# Refining a nanobody against a Pseudomonas GapS6a family protein

The target is a GapS6a family protein from Pseudomonas.

Target sequence: MDFITTGLIASSVYDILKAGLKVTSGELTKRLTRWLKEDVITQALVSEINTLGINDDMSEKAISERLKQSKNISDILDKINSSPAITQSKFNDITQNHSGNGDNIAGNIITINHK

Starting nanobody, numbered sequentially along the chain: QVQLQESGGGSVQPGGSLTLSCAASGYPFSKAIMGWFRQAPGKENEGVAAIGKSGKYATYADSVKGRFTISRDNAKDTVYLRMNSLKPEDTAIYYCASIYYDEDTPELFRYWGQGTQVTVSS

This is the structural model for those sequences.
């Protein structure tokens, strides 16, 4: 399970606007189903996106940069990415990887991750 | 060079308390999700707690909810695990872990420490 990013949101928002649609909770959830599981969080994200002055003339990169500048977007993404579904998946990958030697700190972690 | 160094482990009696620390260096700590996991002898690794980049959002394994508190200080590049009401079942090696990603280069970096022993026995 990957983290949600401003790039993923920007890609979704770009596609919605190019289709002539409004950025709504329904449209965003359709595209980001893996991450948008709770209506309250999704509504907060959509509400914040719609305050940022994003329009259909903007490139995907421009939308991403606008999203990166919002502390409220950053906070909402931190909440999503800190959810048990994502954190358990990512830390379980670390603890269950029998051959995970690609990271910068080696040593007894491999032995510990071994079943 | 990335380094995660755990400290604060030791032996305590049941019902006791310990606070673990993990000092991080060599990468943008404030952009990483931090966590603790543990391994008891003869058991699989168990995720214990995780905390988001801002320190506002934390999650816990059911077995430690209400007893353990994860926190972080981004000015000191340090994550903490305060453990209260310790039980013999909490005996394990505790490991600090970090998941860092850079949105501009979609690579995910995972770091972990060498561990610190916590022993709870009468």

All structures and effects on binding described here are computed predictions rather than measurements.

## 1. G52→L

With G52→L installed, the nanobody is predicted to be a far inferior binder. Its G52, in CDR2, only grazes target D78 and S82, and the leucine variant cannot be placed reliably on the target. The neighbouring binder residues K53 and S54 hydrogen-bond to target D78, so this close approach probably needs glycine's small size or backbone freedom.

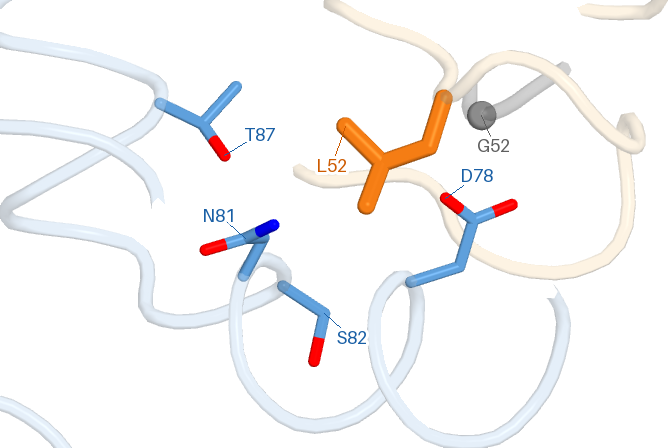
G52→L near target D78, N81, S82 and T87, with the old side chain gray, the new one orange and target residues blue. Throughout, dashed lines are the polar contacts of just the one model drawn; the discussion ignores those that don't recur across predictions.

## 2. T105→L

The thing to know about T105→L is that it strengthens the predicted interaction. Neither residue at this CDR3 position keeps a consistent contact with the target. Elsewhere, binder N45 gains a hydrogen bond to target H98, binder R110 settles against target D93, and binder Y111 meets target N108. The effect may be indirect, through the loop's shape. This variant becomes the best design so far.

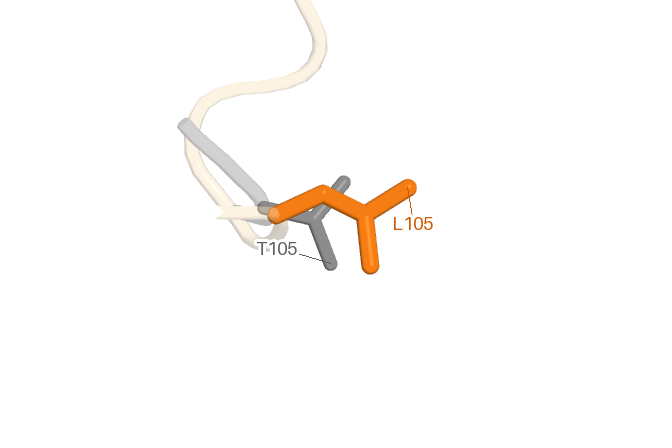
T105→L, with no target residue near enough to show.

## 3. T59→V

The T59→V variant's predicted affinity falls sharply. Binder T59, in CDR2, rests against target P84, whereas the valine variant finds no dependable binding mode. Valine has almost threonine's shape but swaps a hydroxyl for a methyl, which suggests that polarity matters here.

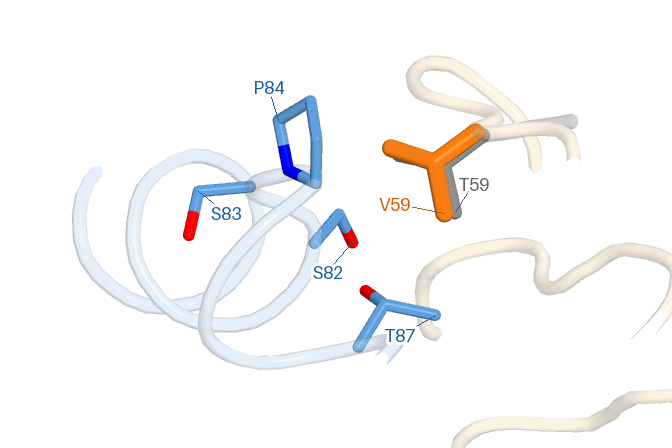
T59→V beside target S82, S83, P84 and T87.

## 4. A97→V

With A97→V, modelled binding comes out much weaker than for the best design so far. Binder A97, at the base of CDR3, nestles against target F91 and I94. With valine, the arrangement of the complex becomes uncertain. This hydrophobic spot probably lacks room for a branched side chain.

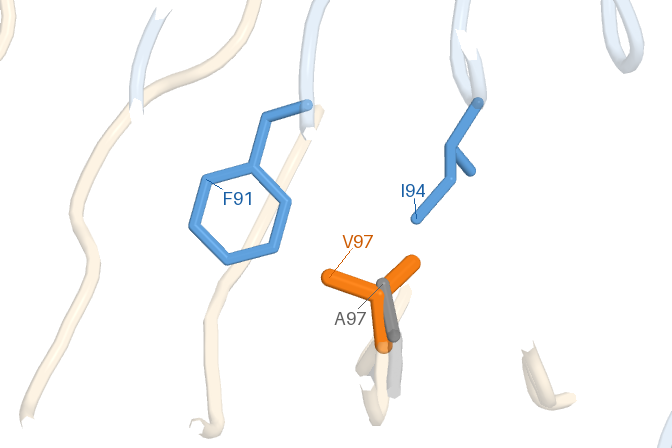
A97→V beside target F91 and I94.

## 5. T59→L

With T59→L installed, the nanobody is expected to be a far poorer binder. Leucine might seem a natural partner for the ring of target P84, which the threonine touches, yet no convincing complex emerges. Like valine, it puts a purely nonpolar group into a patch bordered by target serines and a threonine, a likely mismatch.

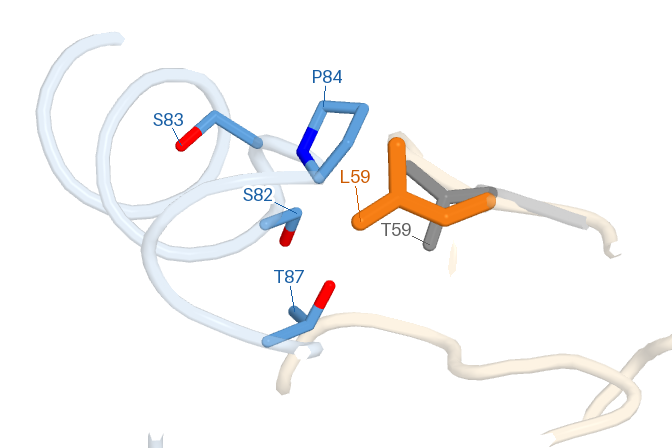
T59→L, with the variant laid onto the earlier design's pose, near target S82, S83, P84 and T87.

## 6. T59→N

T59→N strengthens the predicted interaction. Asparagine keeps the contact with target P84 and adds hydrogen bonds to the backbone of target S82 and to target T87, although binder Y111 loses touch with target N108. The neutral amide can both donate and accept hydrogen bonds, and it appears to reach partners that threonine does not. This variant, which also carries L105, is now the best design so far.

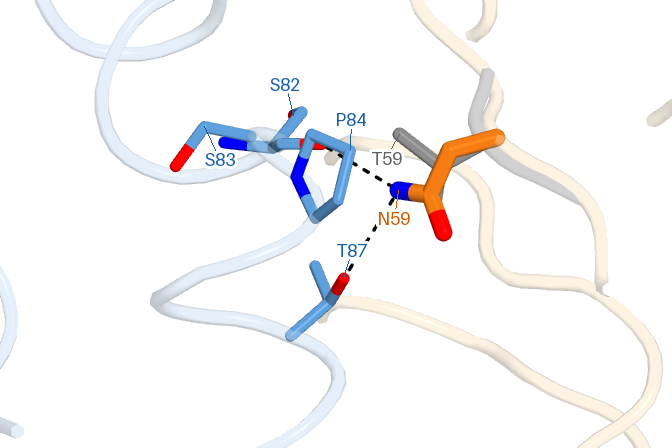
T59→N beside target S82, S83, P84 and T87.

## 7. P106→S

The P106→S variant's computed affinity decreases. Binder P106, in CDR3, only brushes target N113 and H114, and serine holds no lasting contact. The nanobody shifts on the target: its Y57 loses a hydrogen bond to target D75, while its I99 and E103 part from target I94 and T5, respectively. Proline's rigidity may help position the loop in this particular design.

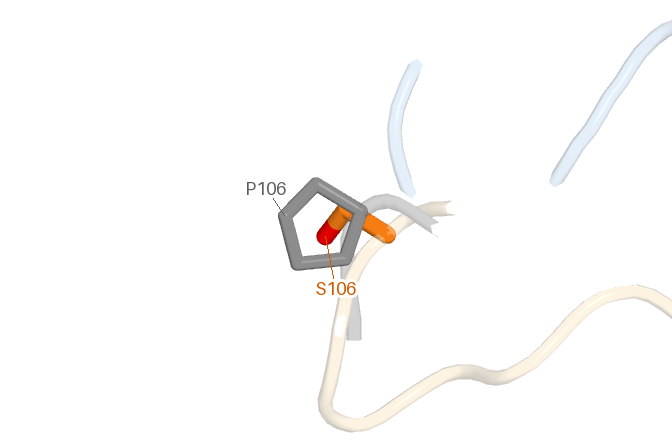
P106→S, with the old binder laid onto the new pose and no target residue near enough to show.

## 8. D104→S

With D104→S, predicted binding is about equal to that of the best design so far. Binder D104, in CDR3, forms a salt bridge with target K68 but also lies near the negatively charged target E65. Serine engages neither, so the lost attraction and the relieved repulsion may cancel. D104 stays.

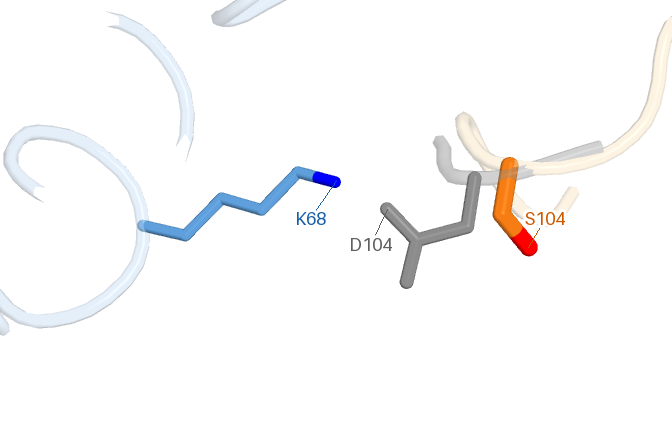
D104→S near target K68.

## 9. Y101→I

With Y101→I installed, the nanobody is modelled as an inferior binder. Its Y101, in CDR3, lies against target F3 and hydrogen-bonds to target N81. Isoleucine still touches F3 but cannot make that bond, and the nanobody docks differently. Hydrophobicity alone seems a poor replacement for tyrosine's ring and hydroxyl.

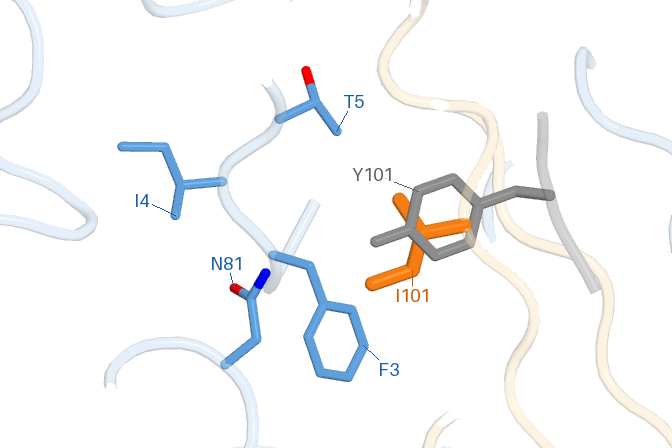
Y101→I beside target F3, I4, T5 and N81.

## 10. R110→Y

The thing to know about R110→Y is that it is predicted to strengthen binding. Binder R110, in CDR3, touches target D93 and I94 and forms a salt bridge with D93, but its positive charge sits close to that of target K90. Tyrosine hydrogen-bonds to both K90 and D93 and lies against them and target I94, while also reaching I110 and I112 on a target strand.

A neutral ring with a polar tip plausibly suits this mix of charged and hydrophobic surface, and it removes the repulsion. Y110 joins N59 and L105 in the best design so far.

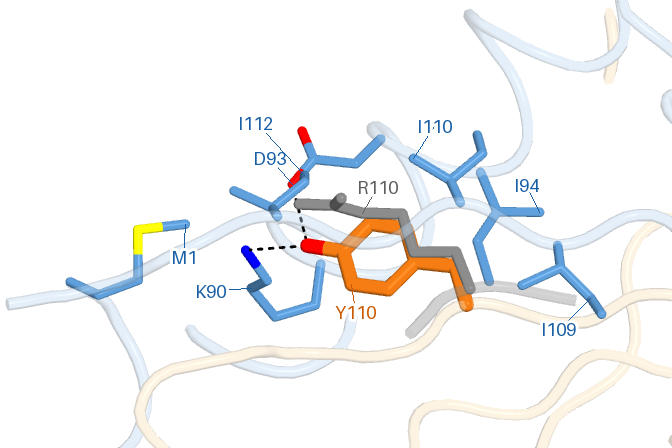
R110→Y among target K90, D93, I94, I110 and I112.

## 11. P106→S

Made now alongside Y110, P106→S roughly maintains the predicted affinity. The proline skims target I112 and N113, whereas serine forms a backbone-to-backbone hydrogen bond with target H114. Binder K53 and Y101 gain contacts with target D78 and H114, respectively. In exchange, binder I33 leaves target F91, and binder Y101 and E103 lose their respective hydrogen bonds to target N81 and the backbone of target T6.

The same substitution was harmful earlier, so its effect seems to depend on context, perhaps because Y110 now steadies the loop. P106 is retained.

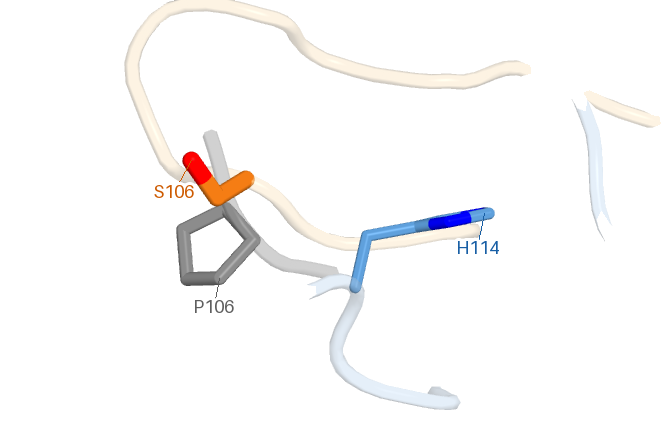
P106→S near target H114.

## 12. I33→V

With I33→V, computed binding comes out level with the best design so far. Binder I33, in CDR1, touches target F3, N81 and F91. The shorter valine gives up N81 but keeps both phenylalanines, which suggests that they are the more important partners. I33 stays.

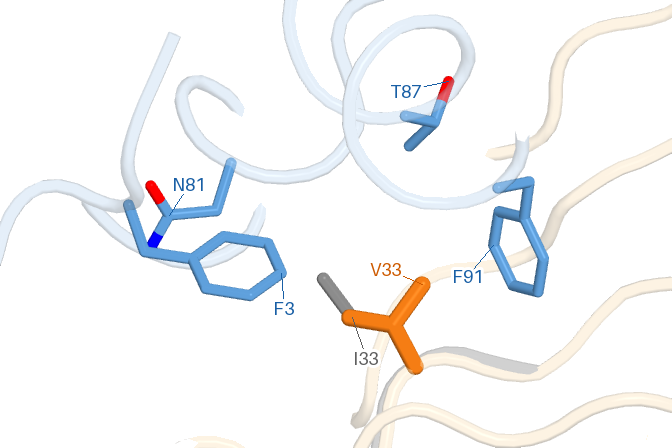
I33→V near target F3, N81, T87 and F91.

## 13. Y110→I

With Y110→I installed, the nanobody is predicted to be a much weaker binder. The tyrosine bridges the target's helix and strand, whereas the isoleucine variant has no well-defined position on the target. Both arginine and tyrosine are long and offer a polar end to target D93. Isoleucine probably lacks the reach and hydrogen bonding needed, despite the target isoleucines nearby.

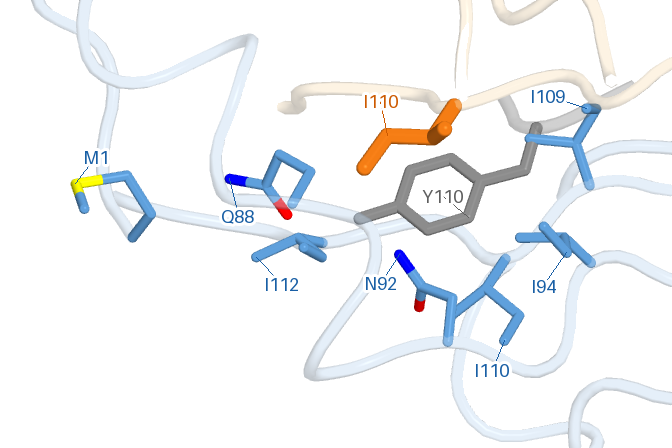
Y110→I with target residues including I94, I109, I110 and I112.

## 14. A50→F

A50→F leaves the modelled interaction essentially unchanged. At this CDR2 position, alanine and phenylalanine both rest against target T87 and F91. There is apparently room for a ring, but it finds no new partners. A50 is kept.

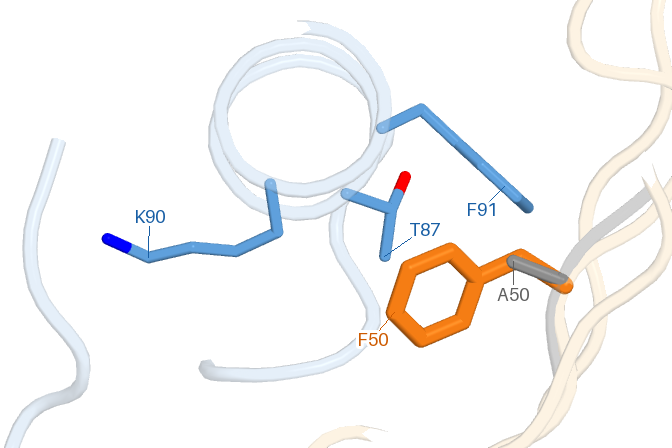
A50→F beside target T87, K90 and F91.

## 15. E107→L

The E107→L variant's expected affinity drops. Binder E107, in CDR3, leans on target T111, while leucine touches target N113 instead. Binder K53 gains contact with target D78, but binder I33 loses target F91, binder A97 loses target I94, and binder N45 no longer hydrogen-bonds to target H98. The cost may lie in this loosening elsewhere, since the local exchange explains little.

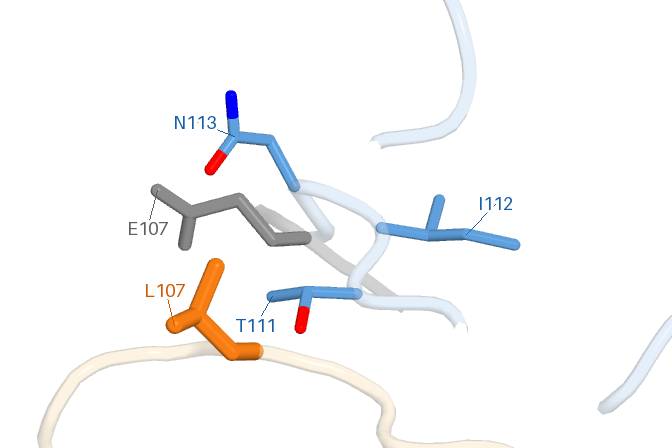
E107→L beside target T111, I112 and N113.

## 16. N59→D

With N59→D, predicted binding comes out far weaker than for the best design so far. The asparagine's hydrogen bonds to target S82 and T87 and its contact with target P84 all disappear, and the nanobody shifts position. Aspartate is nearly the same shape, but it is charged and cannot donate a hydrogen bond to a backbone carbonyl. Taken together, the variants at this position suggest a need for a neutral hydrogen-bond donor.

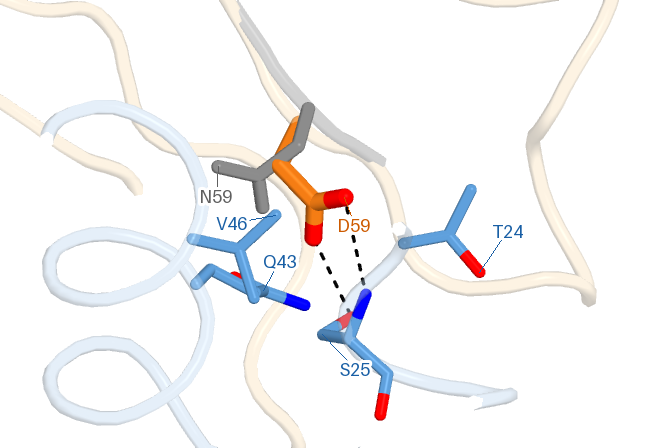
N59→D, with the old binder laid onto the new pose, near target T24, S25, Q43 and V46.

## The final design

The best design overall carries T59→N/T105→L/R110→Y. It is predicted to bind far better than the starting nanobody, although its modelled interface is only moderately certain.

Final sequence: QVQLQESGGGSVQPGGSLTLSCAASGYPFSKAIMGWFRQAPGKENEGVAAIGKSGKYANYADSVKGRFTISRDNAKDTVYLRMNSLKPEDTAIYYCASIYYDEDLPELFYYWGQGTQVTVSS

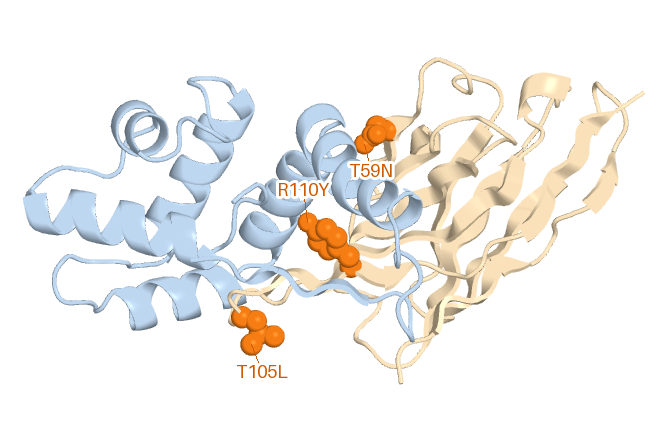
The final complex, with the target pale blue, the binder pale orange and the side chains that differ from the start as orange spheres.

## What this target wants from a binder

The predictions favor hydrophobic cover over target F3, F91 and I94, supplied by binder residues including I33, A97, I99 and W112. Around it, binder K53, S54, K56 and Y57 make polar contacts with target D75 and D78, and framework N45 bonds to target T95, H98 and S99. Of these binder residues, only I33 and A97 were varied.

At binder position 59, the predictions favor a neutral polar side chain, best of all asparagine, over valine, leucine or aspartate. Tyrosine is preferred at 101 and 110, where it combines ring contacts with hydrogen bonds, and isoleucine is to be avoided at both. Added bulk is disfavored at G52 and A97, as is leucine in place of E107. Leucine at 105 helps, probably indirectly, and proline is the safer choice at 106. Valine at 33, phenylalanine at 50 and serine at 104 are each tolerated, with no predicted gain.